An arginine on a loop of the target, a SnoaL-like domain-containing protein from Acidiphilium, meets acidic and aromatic side chains from an 81-residue helical minibinder. Nearby lies an alanine-rich target helix, flanked by other nonpolar residues.

Target: MDNRTPDRSPSHLADAAKVFAAIDRQDAAAFASLFANNGMFVFGNAAPVIGPAAIRAAVTAFFAAIRELRHDIIDVWHVGDSVITQLTVLYRRRDGSVVSLPAATIWRVSDLGITDYRIYADLAPLVAPSD

Starting binder: NRRERIFIRLGLKFLDVLAKLMNKLNDPNVSRRTIKTLAKVATKIYKKMKALVSEEDEEDFERAASPFKEVLEAVDRFLSQ

Predicted structure:
């Protein structure tokens, strides 16, 4: 099904595969549009990012740093309004080398959009020298 | 290689600086000096990344980074007030 307009319904926002698809195609605008106006995005140890415009800018920076990324979902749990995901995330550097990292991403859904989205990952292997 | 290690670290720093800049643009008490400083740092990082990108990869890098232009326009509007 062609989903060219962002769908902010609670069921869409709780569907981890659909949320990660926006990220995996590096569509910063689509991903950011999923957030409530005061929604918060936290990527590891980076400063929290508030609101769709700021989130779009922040993820743009990361997409510029890599050639490709892909979320491989290991498991998903739904607890109240929270979506909890256990992942492996593949990153392709611009030299073509690949790093796969374990990660957890947790977000909360509301009628107004995603209210917080937190990525827990150790990114040290991504910045290490390629061998 | 060393170039790729430097590039990724610049990208993560870029994310952090852009996050701070955008948060500060929404802060009604922010100083013009703070915005100028963050924008200078962000632009410096962008230029360093661009200088490290191969000719082969430049088009994709510029596509991925293109929303940064909108950030700079927001900064320019803020500083023109």
């Amino acid at each position: 099904m062609d989903n060219r307009t962002p769908d902010r319904s609670p069921s869409h926002l709780a569907d981890a595969a659909k949320v990660f698809a926006a990220i995996d195609r590096q569509d910063a605008a689509a991903f950011a549009s999923l957030f409530a106006n005061n929604g918060m995005f936290v990527f590891g140890n980076a400063a929290p990012v508030i609101g769709p415009a700021a989130i779009r800018a922040a993820v743009t920076a990361f997409f510029a740093a890599i050639r490709e990324l892909r979320h491989d979902i290991i498991d998903v749990w739904h607890v109240g309004d929270s979506v909890i995901t256990q992942l492996t995330v593949l990153y392709r550097r611009r030299d073509g080398s690949v790093v796969s990292l374990p990660a957890a991403t947790i977000w909360r859904v509301s009628d107004l959009g995603i209210t917080d989205y937190r990525i827990y990952a150790d990114l040290a292997p991504l910045v290490a020298p390629s061998d | 290689n060393r170039r790729e290690r430097i590039f990724i670290r610049l990208g993560l720093k870029f994310l952090d600086v852009l996050a701070k800049l955008m948060n500060k643009l929404n802060d009604p008490n922010v100083s013009r000096r703070t915005i100028k400083t963050l924008a200078k740092v962000a632009t410096k990082i962008y230029k360093k990344m661009k200088a490290l990108v191969s000719e082969e990869d430049e088009e994709d890098f510029e596509r991925a980074a293109s929303p940064f232009k909108e950030v700079l326009e927001a900064v320019d509007r803020f500083l023109s007030q």

That arginine is the target's R94, and the binder approaches it with helices 1 and 3. All structures and outcomes here come from a model that predicts the complex and rates its interface, so nothing is measured. Each mutant is compared with the parent, the best design so far.

## I8L

The binder's I8, in helix 1, rests against the target's A65, L126 and V127. Can its isomer leucine do the same job?

Result: I8L ranks far lower, and the binder can no longer be placed reliably. Both side chains are equally large and nonpolar, so the position of the branch probably matters.

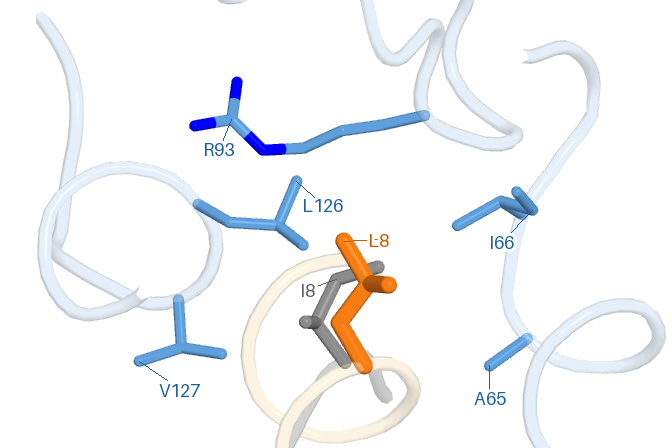
I8L with target A65, I66, R93, L126 and V127; the old side chain is gray, the new one orange and the target's residues blue. Only one of the repeated predictions is pictured each time, with dashes for its possible hydrogen bonds; the description keeps to bonds found in a majority of the models.

## L18F

Further along helix 1, L18 touches the target's A57. What happens with an aromatic ring here?

Result: L18F is predicted to destabilize the complex greatly, leaving its arrangement uncertain. The helices may lie too close to admit a rigid ring.

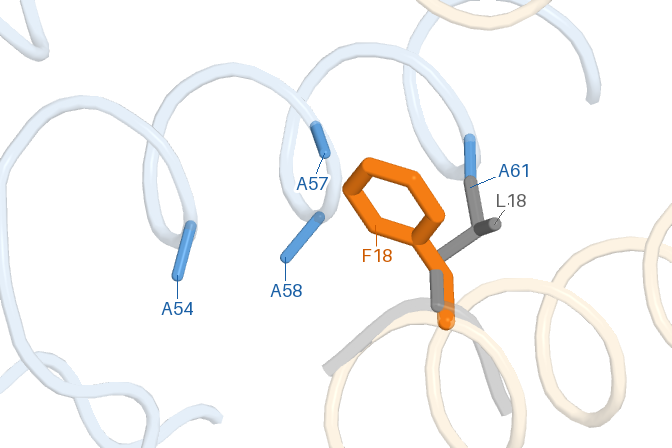
L18F, overlaid on the parent's pose, with target A54, A57, A58 and A61.

## D57E

In helix 3, D57 forms salt bridges with the target's R67 and R94 and also lies against R94. Does a longer acid make a difference?

Result: Computed binding goes down sharply for D57E. The bridges survive, but the packing goes, as does the binder's D60 bridge to R94. The extra methylene seems to disturb the shared hold on that arginine.

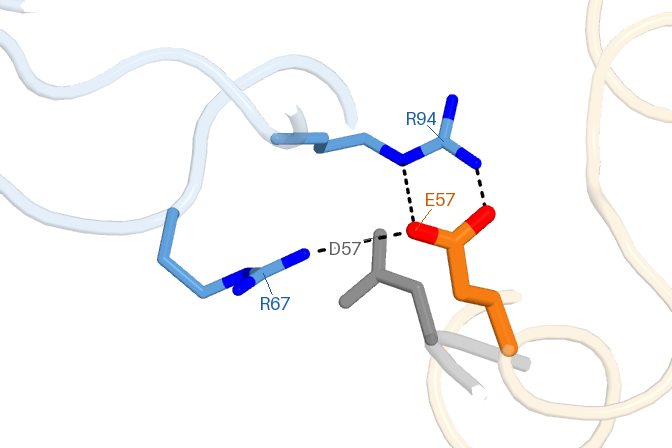
D57E with target R67 and R94.

## A64V

The binder's A64, in helix 3, sits against the target's F63 and A64. How does the larger valine fare?

Result: A64V ranks about level with the parent and is not kept. Valine touches the same residues, which suggests a little spare room with no reward for filling it.

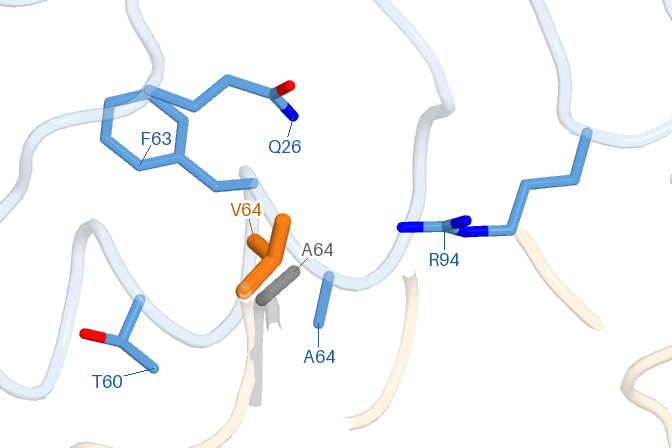
A64V with target Q26, T60, F63, A64 and R94.

## F61W

F61, also in helix 3, covers the target's A64. What does tryptophan's broader ring system do?

Result: F61W scores far below the parent, with no dependable placement on the target. The indole may be too bulky for this space.

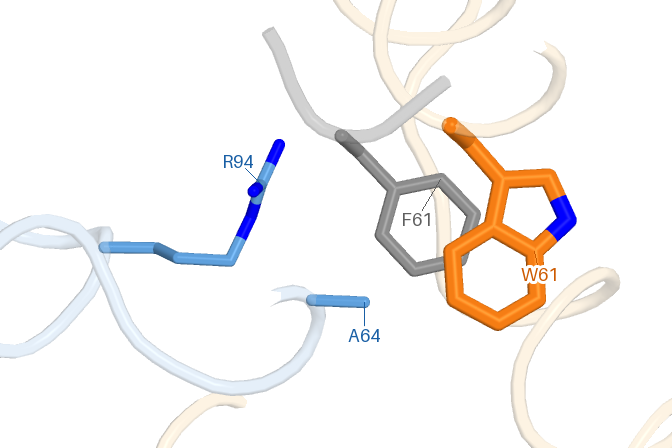
F61W with target A64 and R94.

## L15M

Midway along helix 1, L15 nestles among the target's F43, A58 and F62. How does unbranched methionine compare?

Result: L15M is predicted to stabilize the complex greatly and becomes the parent. M15 keeps those partners and reaches the target's F41, while the binder's N1 gains a hydrogen bond to target D95. A flexible, sulfur-bearing chain probably fits better among the aromatic rings.

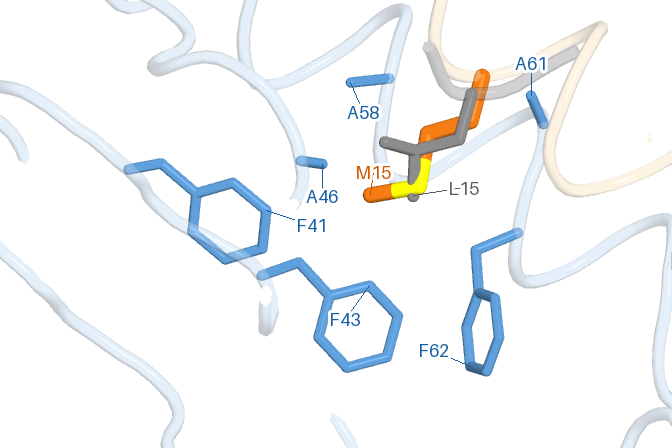
L15M with target F41, F43, A46, A58, A61 and F62.

## F68H

F68, in helix 3, only grazes the target's T60. Does a swap to the more polar histidine matter?

Result: F68H is expected to be a much weaker binder. Histidine is just as peripheral, though the binder's R63 loses its hydrogen bond to target Q26. Direct contacts explain little; phenylalanine may support the binder's own fold.

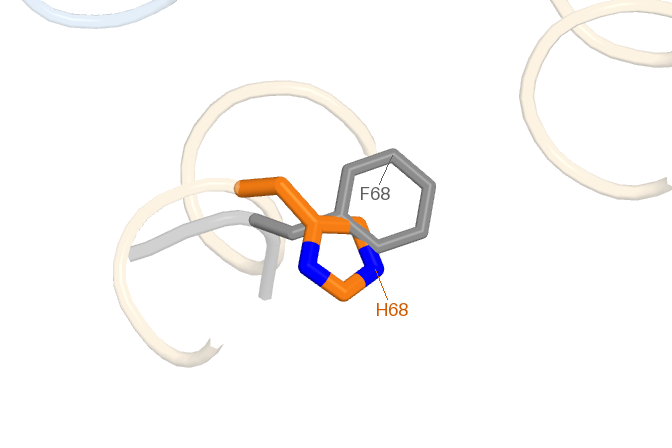
F68H, with no target residue close enough to draw.

## D57Y

The binder's D57 pairs with the target's R67 and R94. Arginines can also stack on aromatic rings, so can tyrosine stand in?

Result: D57Y ranks far lower. The ring lies against R94, but the salt bridges vanish, including that from the binder's D60. Packing apparently cannot replace charge here.

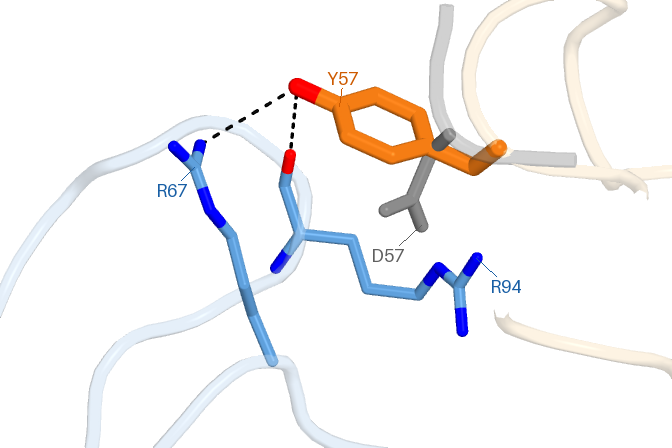
D57Y with target R67 and R94.

## L12E

In helix 1, L12 contacts the target's F62 and V127. What follows if it becomes glutamate?

Result: Computed binding goes down steeply, and L12E yields no trustworthy pose. The likely cost is stripping water from a charge that meets only nonpolar partners.

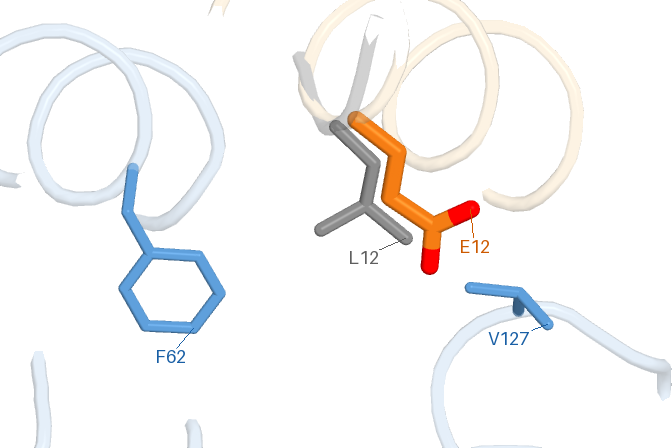
L12E, overlaid on the parent's pose, with target F62 and V127.

## D60E

D60, in helix 3, makes a salt bridge with the target's R94. What does glutamate's longer reach bring?

Result: D60E scores far below the parent. E60 pairs with target R67 instead, while the binder's F61 leaves R94 and its R63 leaves Q26. The new bridge seemingly cannot repay these losses.

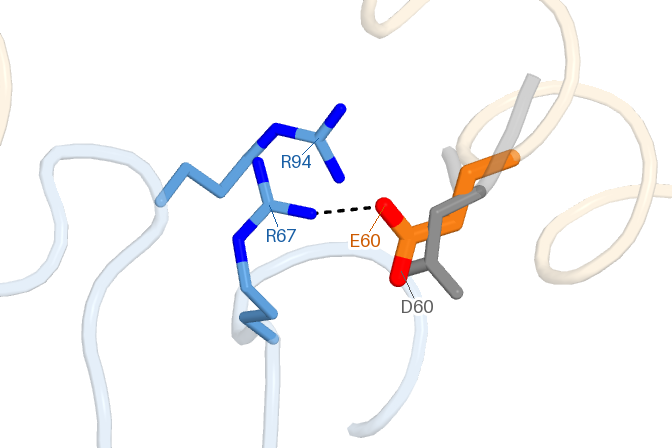
D60E with target R67 and R94.

## D60Y

Suppose D60, still bridged to the target's R94, becomes tyrosine. How does a neutral ring with a hydroxyl fare?

Result: D60Y is predicted to destabilize the complex severely. Y60 leans on the target's R67 and hydrogen-bonds to Q26 and the backbone of I66 and R67. However, neither binder position 57 nor 60 now bridges to R94, although E4 does. Both swaps at 60 suggest that helix 3 needs its hold on R94.

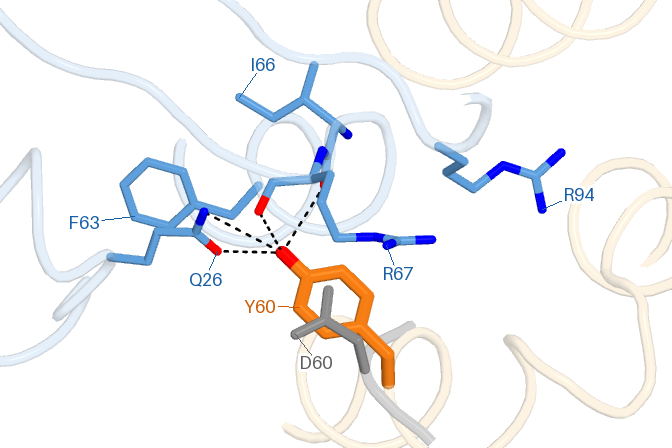
D60Y with target Q26, F63, I66, R67 and R94.

## R5E

Early in helix 1, R5 lies along the target's A128 and P129. What comes of reversing its charge?

Result: R5E ranks higher and joins L15M in the parent. E5 rests on target V127 and A128, and the binder's E4 gains a hydrogen bond to the backbone of target D95. E5 makes no salt bridge to the target, so it may help by easing repulsion among the binder's nearby arginines.

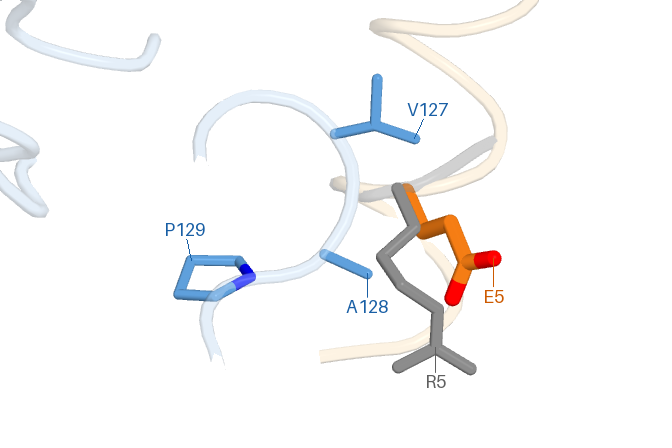
R5E with target V127, A128 and P129.

## D57E in a different parent

With M15 and E5 in place, D57 still bridges to the target's R67 and R94. How does glutamate fare now?

Result: D57E scores below this parent too. E57 holds R94 but loses R67, and the binder's E5 and F61 lose contacts. Of the residues tried, only aspartate combines both bridges with packing against R94, which may explain its advantage.

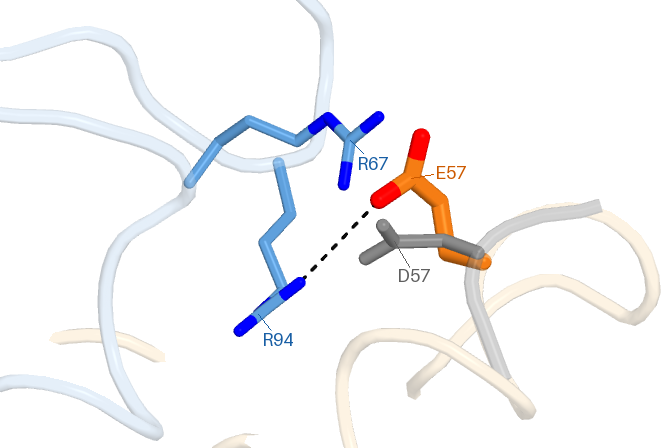
D57E in the updated parent, with target R67 and R94.

## R9I

In helix 1, R9 touches the target's V127. Does it matter if nonpolar isoleucine faces that valine?

Result: Computed binding hardly moves, and R9I is not kept. I9 also touches V127, so this contact probably does not depend on charge.

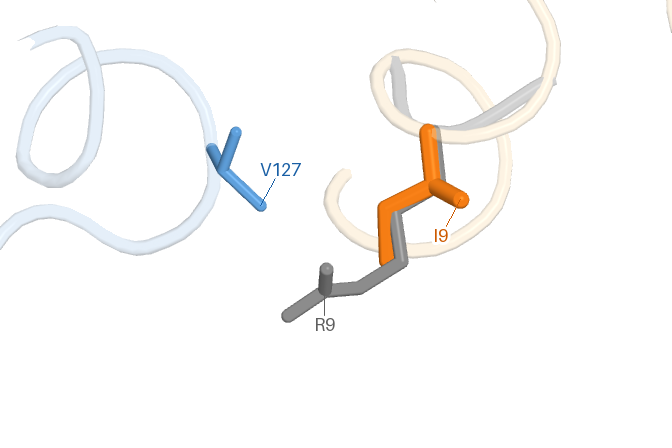
R9I with target V127.

## A64Y

The binder's A64 still sits against the target's F63 and A64. What about a side chain as large as tyrosine?

Result: A64Y is expected to be a weaker binder. Y64 keeps those contacts, adds target T60 and hydrogen-bonds to Q26, while the binder's R63 loses its bond to Q26. Unlike valine, tyrosine may be long enough to displace that neighbor.

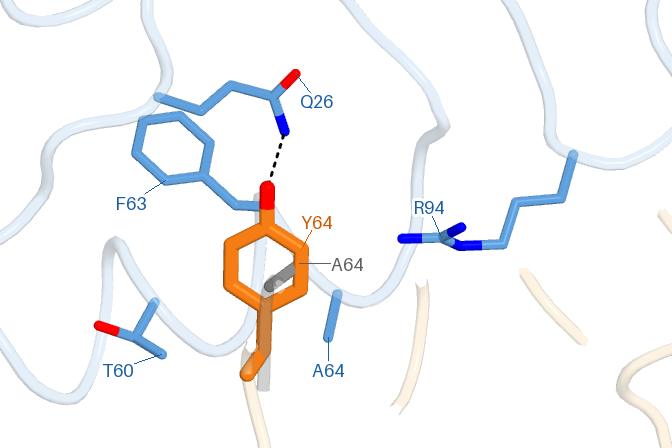
A64Y with target Q26, T60, F63, A64 and R94.

## E4M

E4, in helix 1, touches the target's R93 and D95 and hydrogen-bonds to the backbone of R94 and D95, close to D95's negative charge. What does neutral methionine change?

Result: E4M scores about the same, and the parent stays. M4 lies against R93, R94 and D95. Relief from repulsion may offset the lost hydrogen bonds.

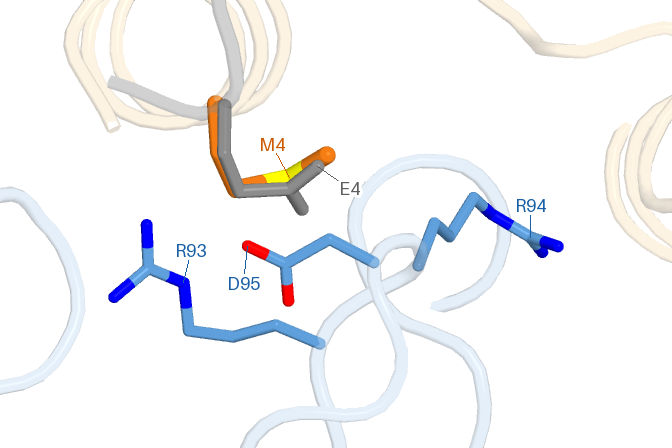
E4M with target R93, R94 and D95.

## N23Q

Near the end of helix 1, N23 now only brushes the target's I50 and A54. What does a longer amide do?

Result: N23Q ranks alongside the parent and is not adopted. Q23 hydrogen-bonds to the I50 backbone and meets A54, but such edge contacts may be worth little more than contacts with water.

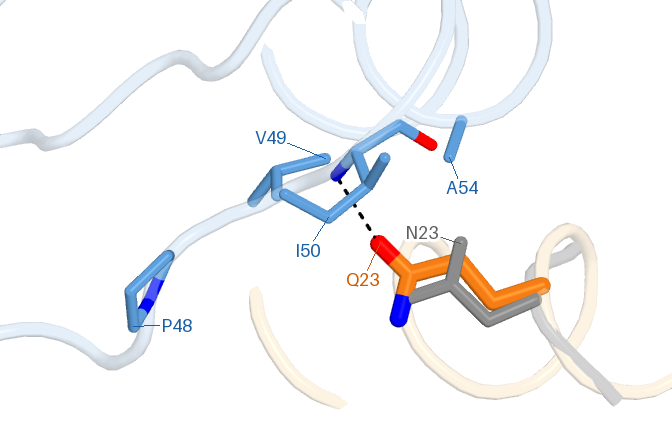
N23Q with target P48, V49, I50 and A54.

## What the target asks of a binder

The best design carries L15M and R5E and ranks far higher than the start, with a confidently predicted interface.

Final binder: NRREEIFIRLGLKFMDVLAKLMNKLNDPNVSRRTIKTLAKVATKIYKKMKALVSEEDEEDFERAASPFKEVLEAVDRFLSQ

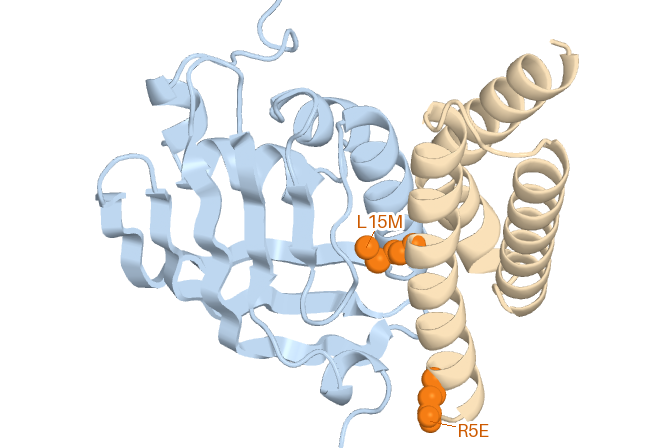
The final complex, with the target pale blue, the binder pale orange and the side chains changed by R5E and L15M as orange spheres.

On binder helix 1, the predictions favor closely fitted nonpolar side chains: isoleucine at 8 against V127, leucine at 12 against F62, methionine at 15 beside F43 and F62, and leucine at 18 against A57. They prefer glutamate to arginine at 5 and are indifferent to the swaps tried at 4, 9 and 23.

On helix 3, they favor aspartates at 57 and 60 facing the target's R67 and R94, phenylalanines at 61 and 68, and alanine or valine at 64. They argue against a charge at 12, a shifted branch at 8, histidine at 68, larger aromatic side chains at 18, 61 or 64, and lengthening either aspartate or trading it for tyrosine, even when the swap brings new contacts.